A minibinder against a GatB/YqeY domain protein

The starting design was an 89-residue helical minibinder, modelled with its first helix lying across a GatB/YqeY domain-containing protein from a Chloroflexota bacterium.

Target: MSLRDRLKDDVATAMRSGNNQQRDTIRMVLSSLALVEKELKRDANDDETLGVIVKAVKTRKESVDAYTAANRSDLAAAEEAEIAILSVYLPEQLSDADVDALVKEAIAATGAASAKEMGKVMGWLGPKTKGKVDGKVLSGKVTAALAALG

Starting binder: SEEEEEDLIFYEDQKLQLEKKAEVVFILFLIELRKEMKKNGGSKKEIKKAFKELLEFFKKILPEYGLSPIYDELQKIFKDFIKEEEEEQ

Computed backbone of the complex, before any changes:
Amino acid sequence: MSLRDRLKDDVATAMRSGNNQQRDTIRMVLSSLALVEKELKRDANDDETLGVIVKAVKTRKESVDAYTAANRSDLAAAEEAEIAILSVYLPEQLSDADVDALVKEAIAATGAASAKEMGKVMGWLGPKTKGKVDGKVLSGKVTAALAALG
Amino acid sequence: SEEEEEDLIFYEDQKLQLEKKAEVVFILFLIELRKEMKKNGGSKKEIKKAFKELLEFFKKILPEYGLSPIYDELQKIFKDFIKEEEEEQ
């Protein structure tokens, strides 16, 4: 069963069980996926579907930060609940130690020596880390590791 | 029809996502503007005036882009920021 099919099955289950927040959250992801599929002119595969989910989580994390900064913890909590719903579709998350090891491996594999080469390092890491670590956390670790070299 | 109903649901979902994204961007903009004006020596009166002018701009422009629903929330946050400025004396 594809990730796309799983999302469709889960929205149907949420409708039958009356779980409106889950229904609405998944439906919004499916709407975003439909836009991607319109550009592709085909159904999205699992990697492309995961990309939509990762973006949906990232956007909601940005909303949490904004609402928190505006002293709207009620709105931030609603966004966190949606993140929790979407997080079940993400692969197993990398530990902090796993991420550190991958960053070291990426720098060695790319031969990157300075921050100018961050794009090479991030390009190598992308396929190995998609959906497994927050992109902002990953880029921060890469930046720190490259700064330590120069 | 079912196709028309599905299209309306899709459109409404995309519109709600755009509204939330726009709301977040404007909130972050307001927070950063306040911070930068204070850093550059902006007076409480100047900051209050800038926020009021921006709120009037939002009131005029948001409906033209179909973003009327976010104005009330922006207005609440804006008024809280003005209150905080007045209370810091």
């Amino acid at each position: 069963m594809s990730l796309r099919d799983r999302l469709k099955d889960d929205v149907a289950t949420a409708m039958r069980s009356g779980n409106n927040q889950q229904r609405d959250t998944i439906r919004m992801v499916l709407s975003s996926l439909a836009l991607v599929e319109k550009e592709l002119k085909r159904d999205a595969n699992d990697d492309e579907t995961l990309g939509v989910i990762v973006k949906a989580v990232k956007t909601r994390k940005e909303s949490v930060d904004a609402y928190t900064a505006a002293n709207r913890s009620d709105l931030a909590a609603a966004e966190e609940a949606e993140i929790a719903i979407l997080s079940v579709y993400l692969p197993e998350q990398l530990s902090d130690a796993d991420v550190d090891a991958l960053v070291k491996e990426a720098i060695a594999a790319t031969g990157a020596a300075s921050a100018k080469e961050m794009g090479k390092v991030m390009g190598w890491l992308g396929p190995k880390t998609k959906g497994k670590v927050d992109g902002k956390v990953l880029s921060g670790k890469v930046t720190a590791a490259l700064a330590a070299l120069g | 029809s079912e196709e028309e109903e599905e299209d309306l649901i899709f459109y409404e979902d995309q519109k709600l996502q755009l509204e939330k994204k726009a709301e977040v961007v404007f909130i972050l903009f307001l927070i950063e503007l306040r911070k930068e004006m204070k850093k550059n020596g902006g007076s409480k009166k100047e900051i209050k005036k800038a926020f009021k002018e921006l709120l009037e701009f939002f009131k005029k422009i948001l409906p033209e882009y179909g973003l009327s629903p976010i104005y009330d929330e922006l207005q609440k946050i804006f008024k809280d920021f003005i209150k905080e400025e007045e209370e810091e004396q």

That helix ran from the target's R27, M28, S31 and L35, past E79 and E82, to A66 and Y67, while the binder's third helix reached target A70 and R72. Every structure and outcome here was computed, and none was measured. Each trial mutated the best binder so far, which I call the template.

Trial 1 was E23D+E73M. Binder E23 had hydrogen-bonded to target Y67, and E73 had formed a salt bridge with target R72. The way I see the prediction, this was a loss for binding. No reliable pose emerged, but aspartate may have been too short, and methionine cannot pair charges.

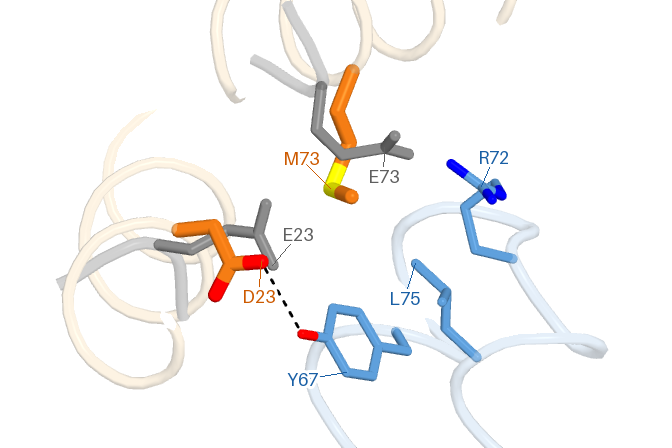
E23D and E73M near target Y67, R72 and L75, with old side chains gray, new ones orange and target residues blue. Throughout, dashed lines are the polar contacts of just the one model drawn; the text follows the consensus of the predictions, so the two can differ.

Trial 2, D13E+L16F, changed a salt bridge to target R27 and a contact with target M28. The predicted complex was less stable. Both side chains grew and perhaps fitted poorly, though the placement was too uncertain to tell.

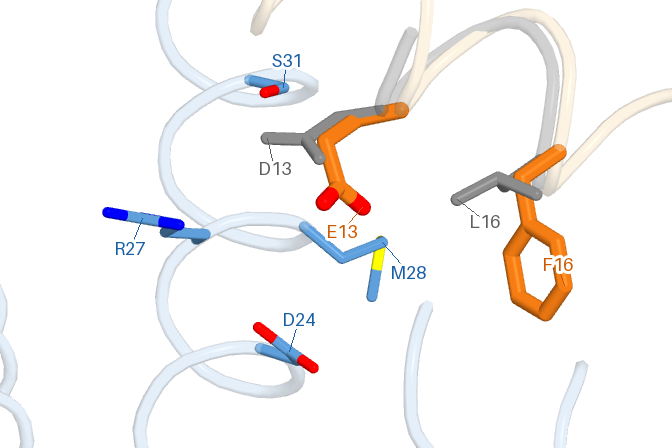
D13E and L16F near target D24, R27 and M28.

Trial 3 was Q14F+Q17V. These glutamines had hydrogen-bonded to the target, Q14 at S31 and Q17 at M28 and S32. The binder's modelled hold loosened sharply, leaving no trustworthy pose. Neither replacement can hydrogen-bond through its side chain, but shape could equally have mattered.

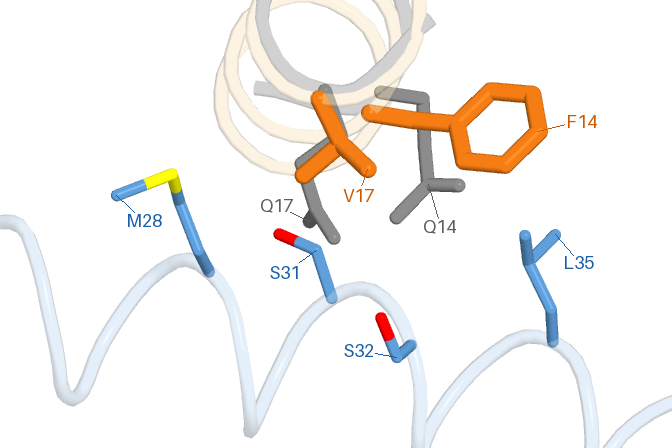
Q14F and Q17V near target M28, S31, S32 and L35.

Trial 4 was D13Y+D80N. D13 had paired with target R27, while D80 had no lasting contact. This binder was predicted to bind far better, and it became the template. Y13 hydrogen-bonded to target D24 and R27 and lay against both and M28, whereas N80 only grazed the target. I suspect the tyrosine, which offers a broad ring and a hydroxyl, although it was not tried alone.

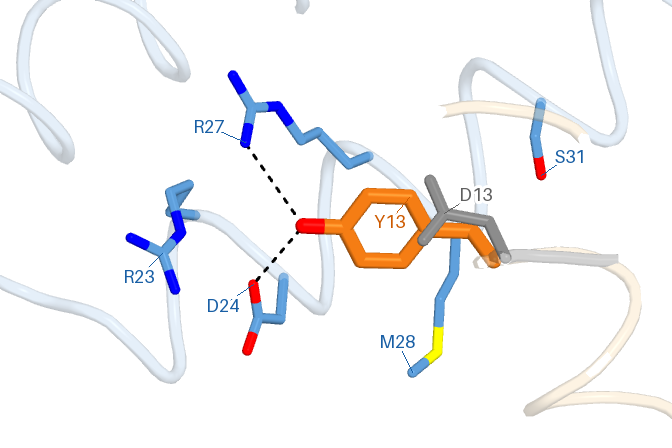
D13Y near target D24, R27 and M28.

Trial 5 was K20R+E73D. K20 had bridged target E79 and E82, close to the positive R60, and E73 had bridged target R72. Predicted recognition was essentially intact, and the template stayed. Both mutations kept their charges and salt bridges, which probably explains it, though R20 also reached target M28.

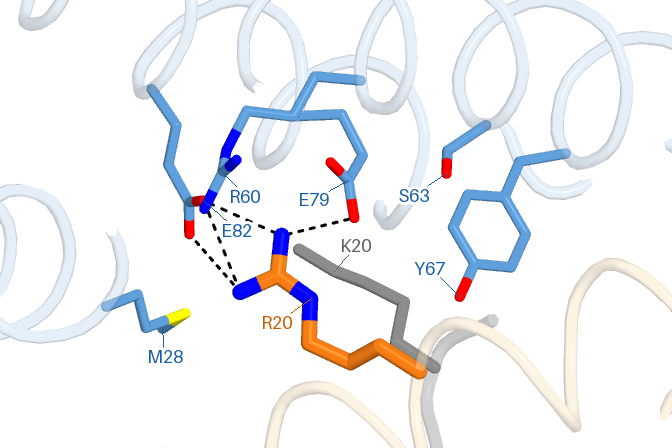
K20R near target M28, R60, E79 and E82.

Trial 6, K20N+F81L, changed the same lysine and a phenylalanine resting on target A70. I read this as a large predicted loss for binding. The model found no dependable pose. Short, neutral asparagine cannot form those salt bridges, but the smaller leucine may also have cost something.

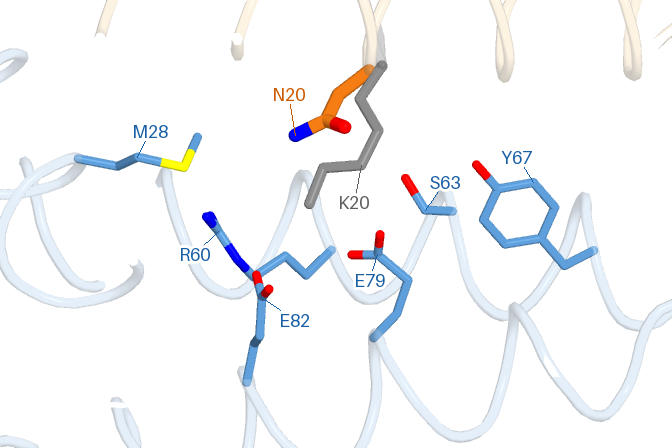
K20N near target R60, E79 and E82.

Trial 7 combined K20R+E23L, at the lysine by the target's acidic pair and the glutamate bonded to target Y67. The computed complex was more stable, and both mutations entered the template. R20 kept its bridges and touched M28, while L23 lay against the Y67 ring. Since K20R had changed little alongside E73D, I infer that nonpolar packing at position 23 helped.

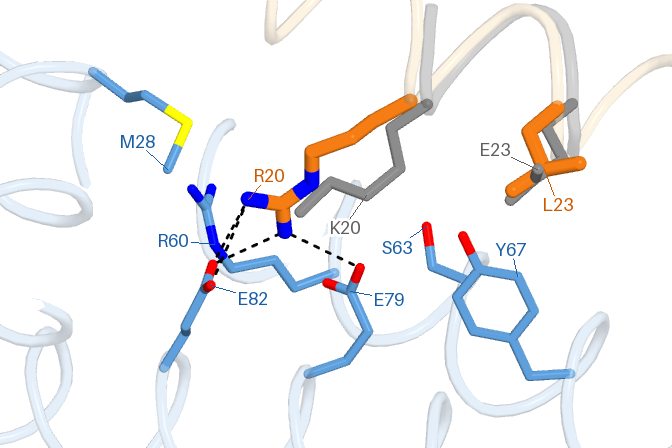
K20R and E23L near target M28, Y67, E79 and E82.

Trial 8 was Q17R+I31L+F81Y. On the target, Q17 had engaged M28 and S32, I31 had touched A69, and F81 had touched A70. The predicted hold loosened. L31 kept its contact, but R17 lacked the hydrogen bond to the M28 backbone, and Y81 left A70. Arginine may also sit poorly on this uncharged patch.

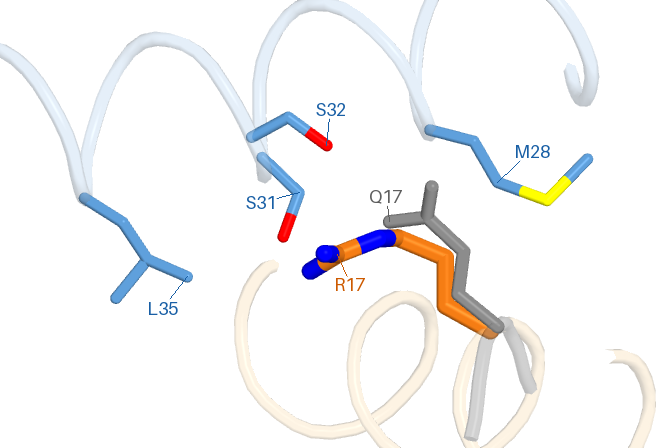
Q17R near target M28, S31 and S32.

Trial 9, Y13Q+N80R, replaced the tyrosine spanning target D24, R27 and M28 and an asparagine skimming target A70 and R72. Judging by the model, it bound worse. Q13 still touched R27 and M28 but lost the hydrogen bonds. R80 bonded to the target's N71 backbone while bringing positive charge near R72. Either drawback could account for the result.

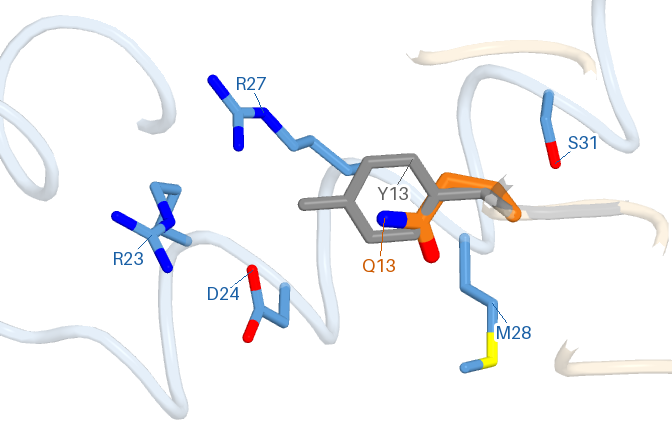
Y13Q near target D24, R27 and M28.

Trial 10 was L16Y+Q17V+I77D. L16 and Q17 had met target M28, Q17 also bonding to S32, and I77 had brushed target A70 and R72. Computed recognition was much poorer. Y16 and V17 still touched M28, and D77 gained a salt bridge to R72, but position 17's hydrogen bonds were gone. Valine, short and unfavorable in helices, is one suspect.

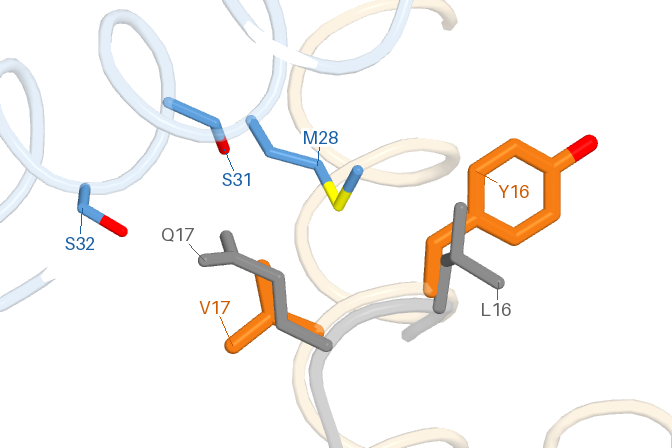
L16Y and Q17V near target M28, S31 and S32.

Trial 11, L28W+F81M, changed residues resting on target A66 and A70. To my eye, the prediction was a non-event for binding, and the template stood. W28 spread over target D65, A66 and A69, while M81 lost touch. The changes may have cancelled, or both positions may matter little.

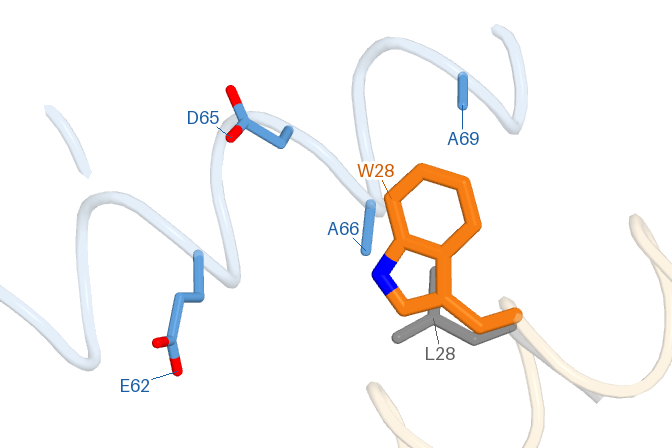
L28W near target D65, A66 and A69.

Trial 12 was I27F+K76F. I27 had nestled against target A66 and Y67, and K76 had hardly reached target R72. The modelled complex was far less stable, with no credible pose. A ring at position 27 might have crowded the target helix, but K76F could share the blame.

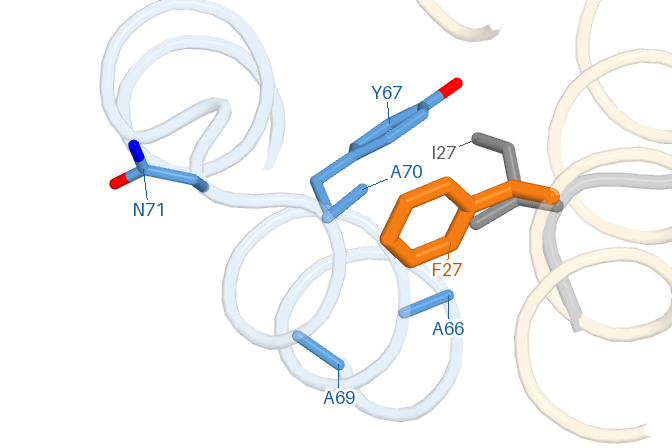
I27F, laid onto the template's pose, near target A66, Y67 and A70.

Trial 13 was F10S+Y13E+E84N. F10 had covered target L30, S31 and A34, Y13 had bonded to target D24 and R27, and E84 had grazed target N71. The computed hold loosened greatly. The binder shifted, S10 lost contact, and N84 stayed marginal. E13 bridged R27 but sat near the negative D24. Losing both aromatic rings probably cost much of the packing.

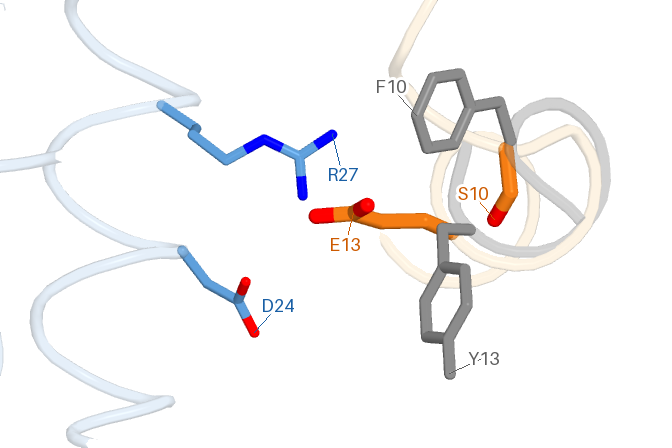
F10S and Y13E near target D24 and R27, with the old binder laid onto the new pose.

Trial 14, F10S+Y13Q+L23F, changed those same aromatics and the leucine on target Y67. I would expect this one to bind worse, given the model. S10 kept only a backbone hydrogen bond to target S31, and Q13 only touched R27. F23 additionally reached target L75, apparently without making up for the lost packing.

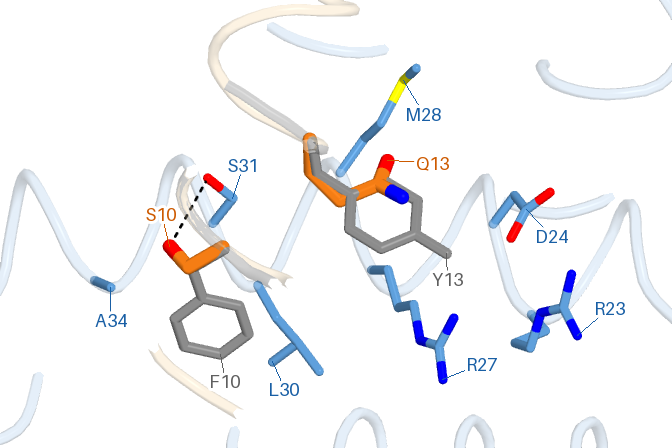
F10S and Y13Q near target R27, L30, S31 and A34.

Trial 15 was Q14L+V24L. Q14 had bonded to target S31 and touched L35, while V24 had sat against target S63 and Y67. Predicted recognition was far poorer. L14 made no lasting contact, L24 merely skimmed the surface, and Y13 lost its bond to target D24. Perhaps the larger residue at 24 disturbed the helix's seating, or Q14 was needed to anchor it.

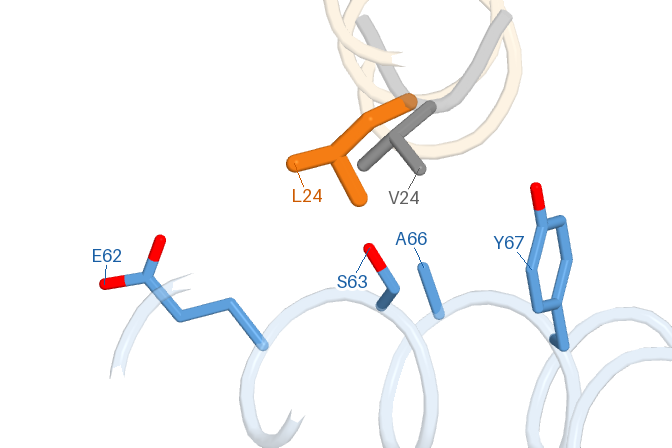
V24L near target S63, A66 and Y67.

Trial 16 paired Q17R+L23F, at the glutamine on target M28 and S32 and the leucine on target Y67. I count it a predicted loss for binding. R17 again lacked the M28 backbone bond, and F23 reached target L75 as binder E73 lost it. The phenylalanine may simply have displaced an existing contact.

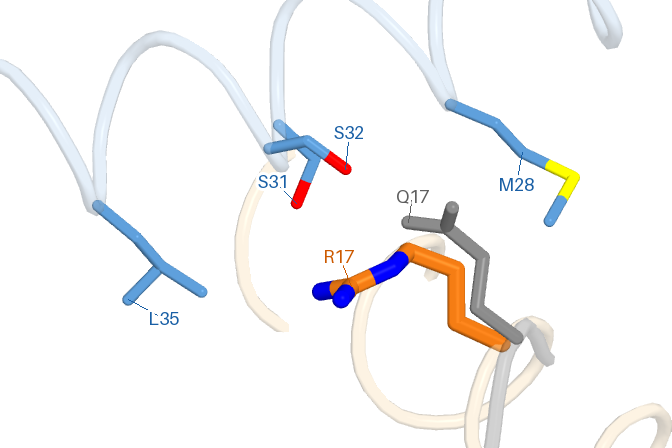
Q17R near target M28, S31 and S32.

Trial 17 was E2I+E12Y+Q17L. Neither glutamate had steady target contact, while Q17 had bonded to target M28 and S32. The predicted complex was more stable, and this became the template. I2 and Y12 stayed clear, L17 rested on M28, and binder N80 gained a bond to the target's A70 backbone. Position 17's hydrogen bonds were therefore dispensable here. Leucine suits both methionine and a helix, but the contacts do not settle which mutation helped.

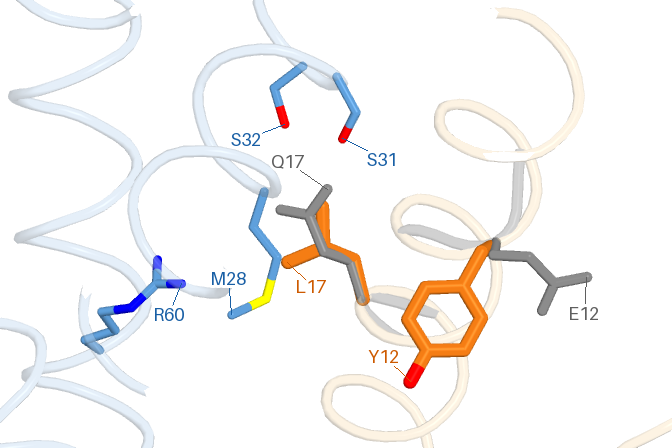
Q17L and E12Y near target M28, S32 and R60.

That design, carrying E2I+E12Y+D13Y+Q17L+K20R+E23L+D80N, was the best overall, predicted to bind far better than the start and with a confidently modelled interface.

Final binder: SIEEEEDLIFYYYQKLLLERKALVVFILFLIELRKEMKKNGGSKKEIKKAFKELLEFFKKILPEYGLSPIYDELQKIFKNFIKEEEEEQ

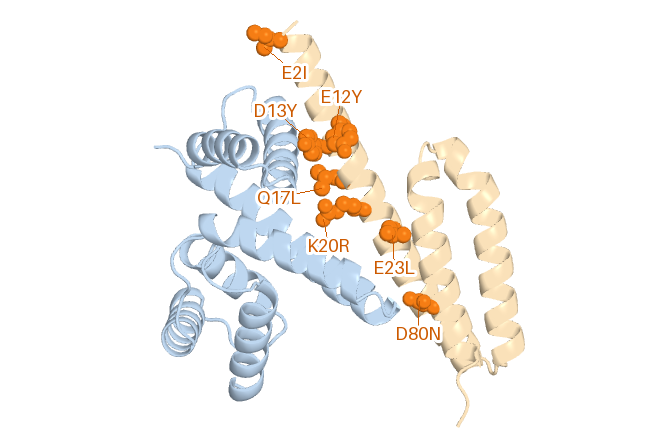
The whole final complex, with the target pale blue, the binder pale orange and side chains that differ from the start as orange spheres.

So what does this target want? Because mutations came in groups, these preferences are inferences. The predictions favor a binder helix with phenylalanine at 10 against target S31, A34 and L35, tyrosine at 13 across D24, R27 and M28, and glutamine at 14 bonding to S31. They favor leucines at 16 and 17 on target M28, and a long positive side chain at 20 for target E79 and E82. Around target Y67 they favor aliphatic residues, namely L23, V24 and I27. The binder's third helix supports these with an acid at 73 for target R72 and N80 bonding to the target backbone.

The predictions argue against giving up the aromatics at 10 and 13, putting valine or arginine at 17, removing the charge at 20, or adding bulk at 16, 23, 24 and 27.